Mutations in an antibody Fv directed at a lettuce COI1 F-box domain-containing protein

The target was a COI1 F-box domain-containing protein from Lactuca sativa, possibly a single domain of it.

Target sequence: MNGRSLETLDIQFCRLSDDMVLKHLKPLLNLRVLDISYCRKFTAKSLVAFGNQCTSLIHLKRNNYPTKEFPAMDDSEAKAIADTMPKLQHLKLWFGRFGDSGLCEILSKCKYLKHLDIRACWNVKLEGNLKKMCQKLVCFRIHDCKFIESDLYDMIFPNGLGYKDPFTQLEARSNQF

Starting Fv, numbered sequentially along each chain: VH: QVQLVQSGAEVKKPGSSVKVSCKASGGTLGNYVISWVRQAPGQGLEWMGWILSLFELTNYAQKFQGRVIITADESSNTAYMELNSLKSEDTAVYYCAKVMKTRRGGWIELVGNALDIWGQGTMVTVSS VL: DIVLTQTPLSLPVSLGDQASISCRSSQSVVYSDGNTYLHWYLQKPGQSPKLLIYKVSNRASGVPDRFSGSGSGTDFTLKISRVEAEDLGVYFCSQKGRGYRITFGAGTKLELK

A model of the two together, with the target as the first chain:
Amino acid sequence: MNGRSLETLDIQFCRLSDDMVLKHLKPLLNLRVLDISYCRKFTAKSLVAFGNQCTSLIHLKRNNYPTKEFPAMDDSEAKAIADTMPKLQHLKLWFGRFGDSGLCEILSKCKYLKHLDIRACWNVKLEGNLKKMCQKLVCFRIHDCKFIESDLYDMIFPNGLGYKDPFTQLEARSNQF
Amino acid sequence: QVQLVQSGAEVKKPGSSVKVSCKASGGTLGNYVISWVRQAPGQGLEWMGWILSLFELTNYAQKFQGRVIITADESSNTAYMELNSLKSEDTAVYYCAKVMKTRRGGWIELVGNALDIWGQGTMVTVSS
Amino acid sequence: DIVLTQTPLSLPVSLGDQASISCRSSQSVVYSDGNTYLHWYLQKPGQSPKLLIYKVSNRASGVPDRFSGSGSGTDFTLKISRVEAEDLGVYFCSQKGRGYRITFGAGTKLELK
């Protein structure tokens, strides 16, 4: 009952798996703002689950983090967002693994999108009409230059797995989940 | 060529705060890792922290955690270092400097945190 | 945490002398990529530090070839083949820590005797 009135959910850095999300996520019909950034165990499956249960979402943050290896292209999260979150107005996807195809799906299906931040989405080239589609947004942010991800990984994760364990901190916050 | 120009000297009382600026010219500040390093009179160099504002990343030396705030303003191309709860031991010259980088096939590679361009320094004196 | 120990702390010289400055680390500074991120800076009186040598032995732009760096493992050396007046000042070594943290040595003052 109380979860149905929740308008904002911030569970950054959680260690919950896709299976835990699928098992425990209840409908959050009033949820407008969701931050699931840096959740290492989430895949497109969790994004589909959130999109299906949170039908009023207007603001999504799903920042990933750098890896030691060059990131392979994967449009699956972009497709999940495009298919299940058509009401989005604000979208932040740092270190996203999608390319131009995934971006095109988001821009085509998220028709209310006004603010898009895709910094460090290294597989996005903005070829064809994509540059013009992004220019129609109120605010569009992309990186000015490409950094080798292993350098960025070392900057973010000084102890090799992150310099802070967010799970202990997020247990108190995730009681809202 | 990037240049870093810092704000002028300051005299502060114990318990107050100082905010030193570091303006970049000849390049976009957010594309550089900017470190802050201080030097007390007659002493060695002490690293305080860095910022990479393109990705909103900061890191602070443990000694300064909780007292230092490093920020950047993209519109003015300026980085800032704020040090709170000043003590007489904080009397020092404060430098900003950028990490050396090279390009490899359209990618930026950092050269192991080597600091190749330095600001002129800002003297901060903390006295009662 | 890695500690860099420089010796000597003060090195009096005459112009034209050879000079040698040591930097010893408390543990290996060879990074997982096989690189050694040990750097040298010169701070002349009244000036900001300037990068002199990076990655053990590479001279920064504009640095004369009388400066050379060497070493491996935990022991590193900066050599000046013929000291000139413009070389006087304090020399610092530094290394790359995790998270791009910087550790500096305490410095070696190169001064006229």
């Amino acid at each position: 009952m109380n979860g149905r009135s929740l308008e904002t959910l911030d569970i950054q850095f959680c260690r919950l798996s896709d299976d835990m999300v699928l098992k425990h996520l209840k409908p959050l019909l009033n949820l407008r703002v969701l931050d699931i950034s840096y959740c290492r165990k989430f895949t497109a499956k969790s994004l589909v689950a959130f999109g299906n249960q949170c039908t009023s979402l207007i603001h999504l943050k799903r920042n990933n983090y750098p890896t030691k290896e060059f990131p392979a292209m994967d449009d699956s999260e972009a497709k999940a967002i495009a298919d299940t979150m058509p009401k989005l107005q604000h979208l932040k996807l740092w270190f996203g693994r999608f390319g131009d195809s995934g971006l095109c799906e988001i821009l085509s299906k998220c028709k209310y999108l006004k603010h898009l931040d895709i910094r460090a989405c290294w597989n996005v080239k903005l070829e064809g009409n994509l540059k013009k589609m992004c220019q129609k947004l109120v605010c569009f942010r992309i990186h000015d230059c490409k950094f080798i991800e292993s350098d960025l990984y070392d900057m973010i994760f000084p102890n090799g797995l992150g310099y802070k364990d967010p799970f202990t901190q997020l247990e108190a916050r995730s009681n809202q989940f | 060529q990037v240049q870093l120009v810092q704000s002028g000297a300051e005299v502060k009382k114990p318990g107050s705060s100082v905010k030193v600026s570091c303006k970049a010219s000849g390049g976009t500040l957010g594309n550089y890792v900017i470190s802050w390093v201080r030097q007390a009179p007659g002493q060695g160099l002490e690293w305080m922290g860095w910022i990479l504002s393109l990705f909103e990343l900061t890191n602070y030396a443990q000694k300064f955690q909780g007292r230092v705030i490093i920020t950047a303003d993209e519109s003015s191309n300026t980085a800032y270092m704020e040090l709170n709860s000043l003590k007489s031991e904080d009397t020092a010259v404060y430098y900003c400097a950028k990490v050396m980088k090279t390009r490899r096939g359209g990618w930026i590679e950092l050269v192991g945190n080597a600091l190749d361009i330095w600001g002129q320094g800002t003297m901060v004196t903390v006295s009662s | 945490d890695i500690v860099l120990t420089q010796t000597p702390l003060s090195l009096p010289v005459s112009l034209g002398d050879q000079a040698s400055i040591s930097c010893r680390s408390s543990q290996s500074v060879v990074y997982s990529d096989g690189n050694t991120y040990l750097h040298w800076y010169l701070q002349k009186p009244g000036q900001s530090p300037k990068l002199l040598i990076y990655k053990v032995s590479n001279r920064a732009s504009g640095v004369p070839d009388r400066f050379s760096g060497s070493g491996s493992g935990t022991d590193f050396t900066l050599k000046i083949s013929r000291v000139e007046a413009e070389d006087l000042g304090v020399y610092f070594c530094s290394q790359k820590g995790r998270g791009y943290r910087i550790t500096f040595g305490a410095g070696t003052k190169l001064e006229l005797k």

All structures were computed rather than measured, as was every judgement of whether a mutation strengthened, weakened or preserved binding.

The first variant carried light-chain G97->Y in CDR-L3 and was predicted to bind about as strongly as the starting design. The glycine had only grazed target D154, and the tyrosine found no lasting partner, so the added ring apparently contributed little. Elsewhere, heavy-chain L110 gained contact with target F147, while heavy-chain E56 lost its salt bridge to target K92. The starting design remained the incumbent.

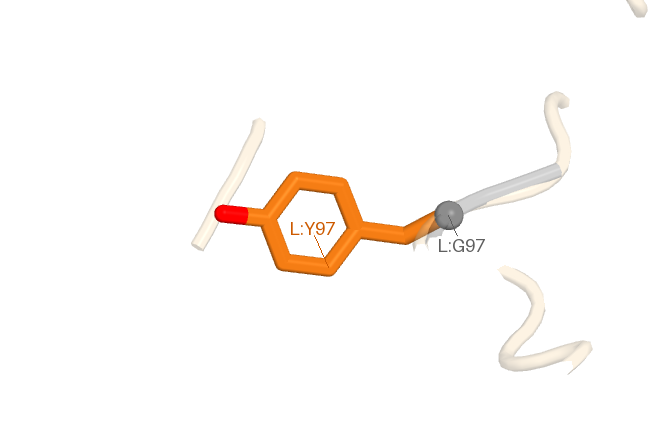
Light-chain G97->Y, with no target residue near enough to be drawn; in the close-ups, old side chains are gray, new ones orange and target residues blue. Each close-up shows one of several predicted models, with close polar atoms joined by dashes; some don't hold up in repeat predictions, and the text doesn't count them.

For binding the target, heavy-chain E56->Y + L110->R was predicted to be severely detrimental. E56, in CDR-H2, had formed salt bridges with target K92 and R119 and rested against W94. L110, in CDR-H3, had lain against target D151 and M155, with a backbone hydrogen bond to D151. The variant could not be placed reliably on the target, so its contacts were unknown. Removing an acid from a basic patch or putting a charge beside a methionine could each have been responsible. Both mutations were discarded.

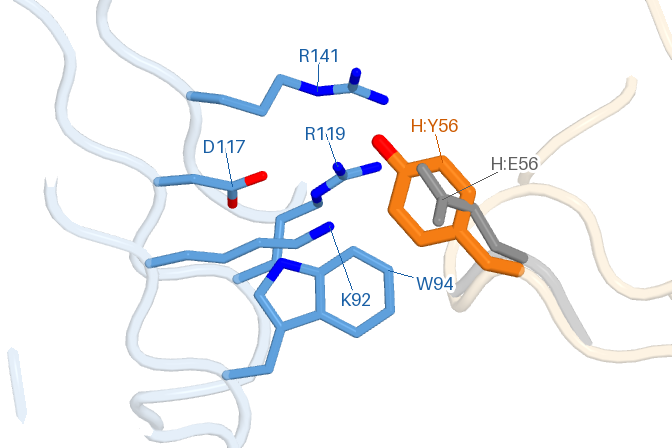
Heavy-chain E56->Y, overlaid on the earlier design's pose, with target K92, W94, D117, R119 and R141.

The predicted affinity with heavy-chain L57->I was essentially unaltered. This CDR-H2 leucine had touched target I156, and the isoleucine reached both M155 and I156. Heavy-chain L110 again picked up target F147. The two isomers seemed to suit this hydrophobic edge equally well, and L57 stayed in the incumbent.

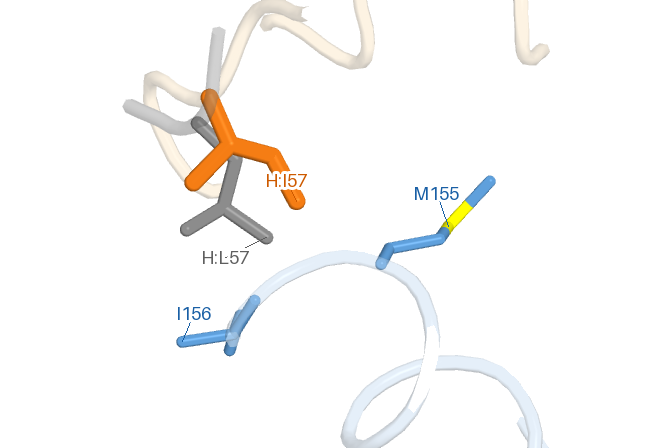
Heavy-chain L57->I with target M155 and I156.

The variant with heavy-chain L54->M + light-chain Y100->F was predicted to bind more strongly than the incumbent. In CDR-H2, M54 kept the leucine's backbone hydrogen bond to target R119 and its contact with F147, and also reached H143 and D144, plausibly because methionine is longer and more flexible. In CDR-L3, F100 lost the tyrosine's hydrogen bond to target D151 but still lay against D151, D154 and M155. The hydroxyl therefore appeared dispensable, although the gain could not be assigned to either mutation alone. The variant became the incumbent.

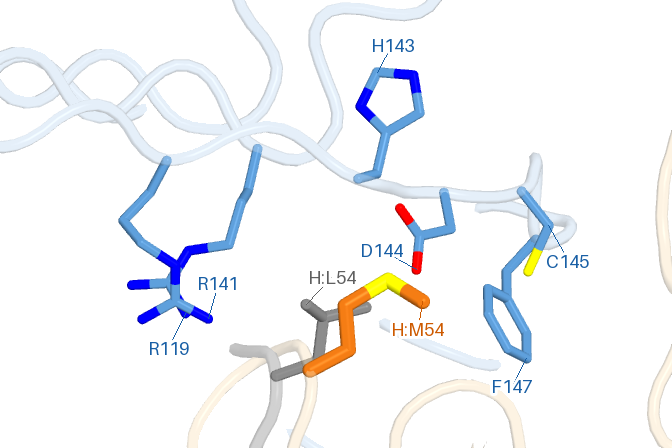
Heavy-chain L54->M with target R119, R141, H143, D144, C145 and F147.

In the computed comparison, heavy-chain R103->T + W107->Y, both in CDR-H3, was beneficial. Neither residue at position 103 engaged the target consistently, and Y107 met the same target residues as the tryptophan had: F70, W122, K146, F147 and I148. Heavy-chain E74 lost a salt bridge to target R141, and heavy-chain R104 lost contact with target I148. These contacts did not explain the improvement. A smaller ring may have sat more comfortably in the aromatic cluster, or threonine may have suited the loop better. Both mutations were carried forward.

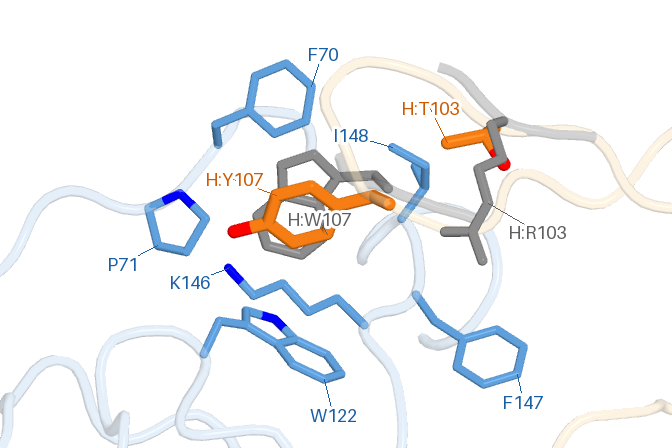
Heavy-chain W107->Y + R103->T with target F70, P71, W122, K146, F147 and I148.

With light-chain Y31->H + F100->P, the expected affinity was compromised. Y31, in CDR-L1, had lain against target D154 and hydrogen-bonded to it, whereas the shorter histidine made no persistent contact. P100 touched target P158 but gave up the phenylalanine's contacts with D151, D154 and M155. Both mutations thus withdrew a ring from the same short target helix, a likely cause of the decline, and the return of the salt bridge between heavy-chain E74 and target R141 did not make up for it. Neither mutation was kept.

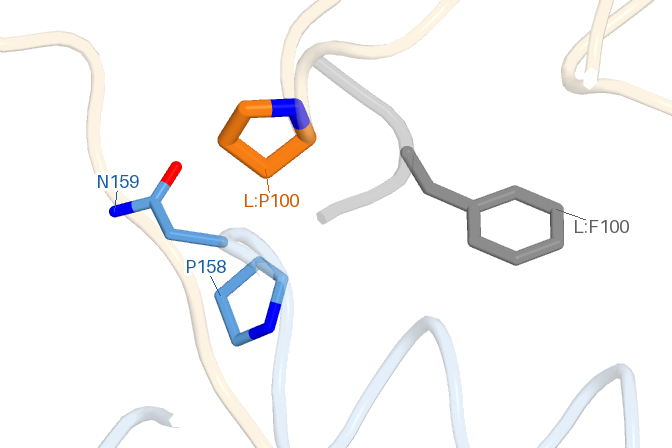
Light-chain F100->P, with the old binder overlaid on the new pose, beside target P158 and N159.

The heavy-chain L110->D variant was predicted to bind far more weakly than the incumbent. The leucine's packing against target D151 and M155 and its backbone hydrogen bond to D151 gave way to a carboxylate close to that of D151. Repulsion between like charges probably compounded the loss of hydrophobic contact. The effects spread along the heavy chain, where Y107 parted from target W122, I108 from target F147 and E56 from its salt bridge with target R141. L110 was retained.

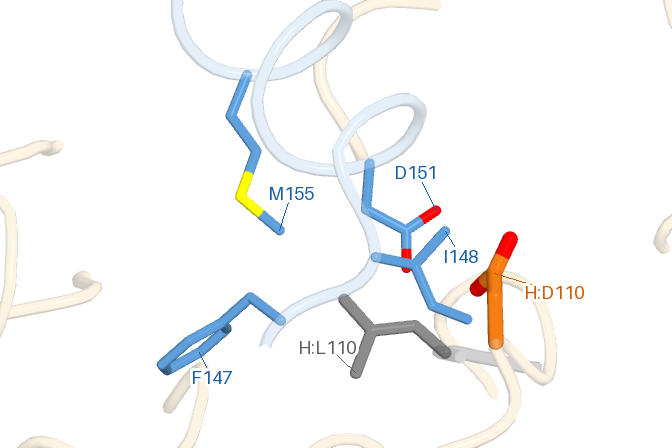
Heavy-chain L110->D with target F147, I148, D151 and M155.

Heavy-chain L110->G was predicted to be highly detrimental to binding. Glycine merely brushed target I148 and D151, and the backbone hydrogen bond was gone. Heavy-chain Y107 lost target W122 and F147, and light-chain F100 lost target D154. Because no charge was introduced, the result suggested that the leucine side chain itself mattered, both covering M155 and holding CDR-H3 in place, perhaps with a further cost from glycine's flexibility. The incumbent was unchanged.

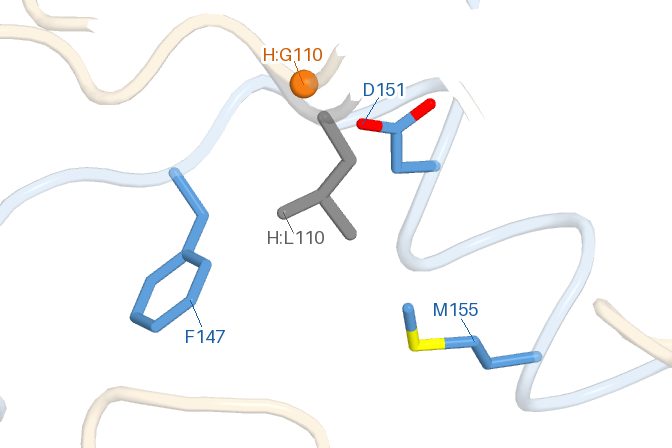
Heavy-chain L110->G with target F147, D151 and M155.

The computed affinity for light-chain K96->R + G99->P, both in CDR-L3, was about level with the incumbent's. Arginine preserved the lysine's salt bridge to target D154, and proline settled against target P158, which the glycine had only skimmed. On the heavy chain, E74 took over from E56 in pairing with target R141, and M54 lost target H143 and F147. The small gains and losses may have cancelled, and the pair was not adopted.

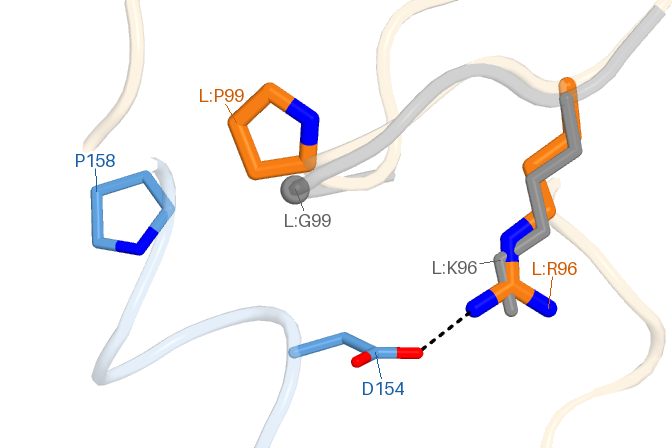
Light-chain G99->P + K96->R with target D154 and P158.

The variant combining heavy-chain Y107->W + light-chain G99->K was predicted to bind more weakly than the incumbent. The restored tryptophan touched the same target residues as the tyrosine. K99 made a backbone-to-backbone hydrogen bond with target D154 and contacted I156 and F157, going well beyond the glycine's marginal contacts. On the heavy chain, M54 lost target F147, E56 traded target R141 for K92 and W94, and E74 paired with R141. The contacts offered no clear explanation. Together with the earlier gain, the result was consistent with a preference for tyrosine at heavy-chain position 107, but that exchange was never tested alone. Both mutations were dropped.

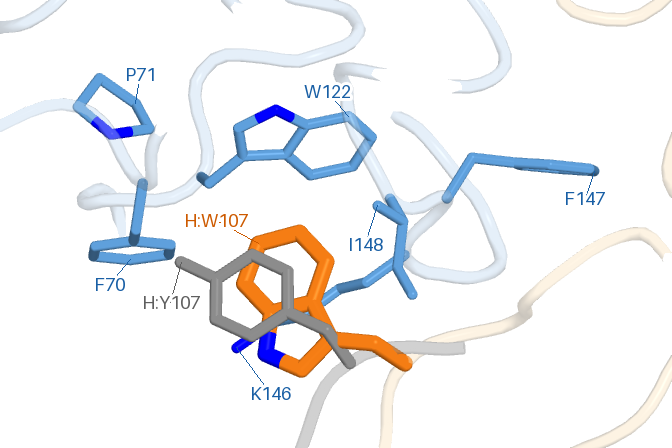
Heavy-chain Y107->W with target F70, P71, W122, K146, F147 and I148.

Heavy-chain G30->R, in CDR-H1, was predicted to benefit binding. The glycine had made no sustained contact. The arginine lay along target D144, formed a salt bridge with it and hydrogen-bonded to the backbone of target I142, while light-chain R101 gained a hydrogen bond to target N159. A long, positively charged side chain could reach both an acid and a backbone carbonyl in this loop without displacing an existing contact, which probably accounted for the gain. This variant became the incumbent.

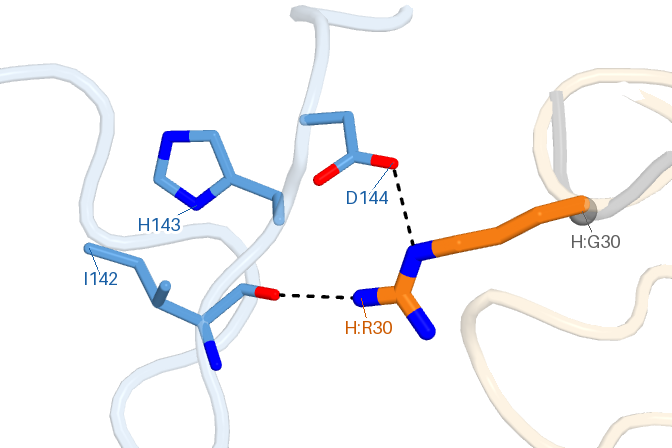
Heavy-chain G30->R with target I142, H143 and D144.

The expected affinity with heavy-chain E56->W + L110->K was severely compromised. In the incumbent, E56 paired with target R119 and R141, and L110 lay against target F147, D151 and M155 with its backbone hydrogen bond to D151. No dependable binding arrangement emerged for the variant. Although lysine might in principle have paired with D151, any such attraction apparently could not offset losing the leucine and replacing the acid with a bulky ring. The two effects could not be separated, and the variant was set aside.

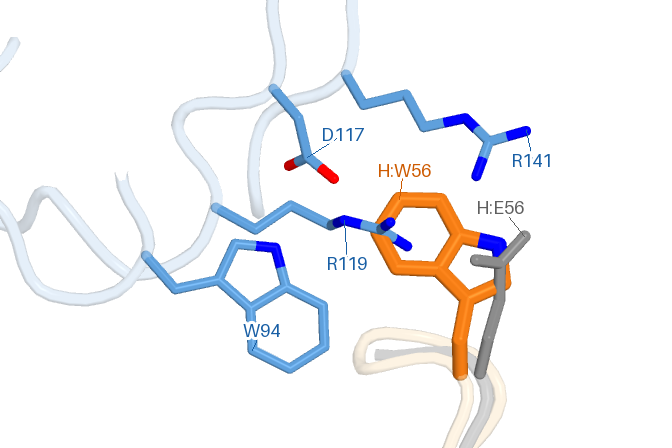
Heavy-chain E56->W, overlaid on the earlier design's pose, with target W94, D117, R119 and R141.

With heavy-chain E56->P alone, the Fv was predicted to bind more weakly than the incumbent. The salt bridges to target R119 and R141 disappeared, and proline made no stable contact in their place. Neighbouring heavy-chain F55 gained a backbone hydrogen bond to target R119 but lost F147. Heavy-chain R104 reached target F70, and light-chain R101 lost its bond to target N159. The result supported a role for the negative charge, though proline may also have distorted CDR-H2. E56 was retained.

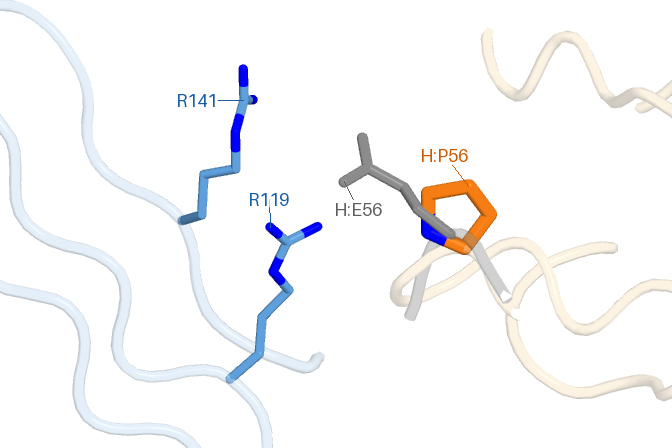
Heavy-chain E56->P with target R119 and R141.

Light-chain R98->Q, in CDR-L3, was computed to be neutral for binding. The arginine had rested against target P158 and G160, whereas the glutamine only lightly touched P158, N159 and G160. With no salt bridge to lose, this peripheral position seemed to contribute little. The incumbent was kept.

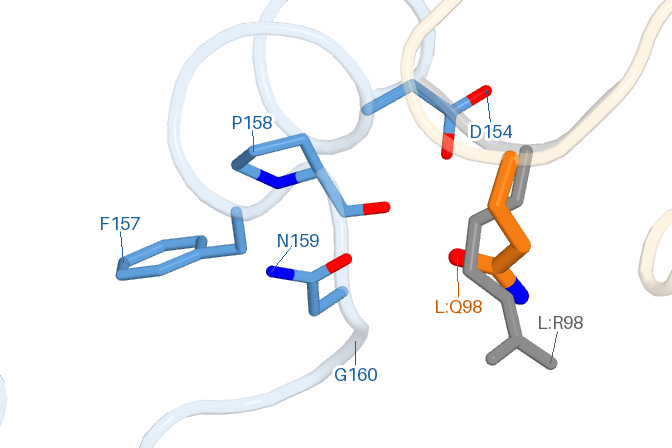
Light-chain R98->Q with target D154, F157, P158, N159 and G160.

The best design overall carried heavy-chain G30->R + L54->M + R103->T + W107->Y and light-chain Y100->F. It was predicted to bind far more strongly than the starting design, and its interface was modelled with confidence.

Final sequence: VH: QVQLVQSGAEVKKPGSSVKVSCKASGGTLRNYVISWVRQAPGQGLEWMGWILSMFELTNYAQKFQGRVIITADESSNTAYMELNSLKSEDTAVYYCAKVMKTTRGGYIELVGNALDIWGQGTMVTVSS VL: DIVLTQTPLSLPVSLGDQASISCRSSQSVVYSDGNTYLHWYLQKPGQSPKLLIYKVSNRASGVPDRFSGSGSGTDFTLKISRVEAEDLGVYFCSQKGRGFRITFGAGTKLELK

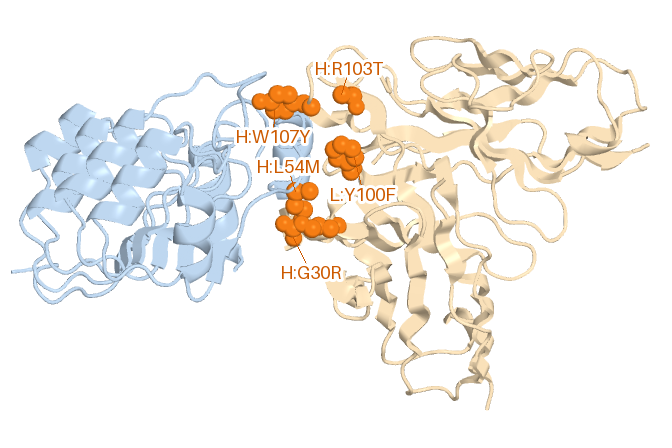
The final complex, with the target pale blue, the binder pale orange and side chains that differ from the start shown as orange spheres.

The predictions favored hydrophobic cover over target F147 and the D151–M155 helix, flanked by matched charges. Leucine at heavy-chain position 110 was central, as every variant replacing it with glycine or a charged residue fared far worse. Heavy-chain Y107 lay against the target's F70, W122 and F147 cluster, and light-chain F100 against the helix. These two and heavy-chain M54 were favored only as parts of paired mutations. Heavy-chain F55, against target W94 and L152, and heavy-chain I108, bonded to the backbone of target K146 and I148, were also central in the model but went untested.

Around this core, the predictions favored an acid at heavy-chain position 56 facing target R119 and R141, and arginine at heavy-chain position 30 facing target D144. Target D154 was met by light-chain Y31 and by a basic residue at light-chain position 96. The mutations tried at heavy-chain position 57 and light-chain positions 97 and 98 made little difference. The predictions argued against placing an acid beside target D151, removing the heavy-chain L110 side chain or the E56 charge, and withdrawing the light-chain Y31 and F100 rings together from the target helix.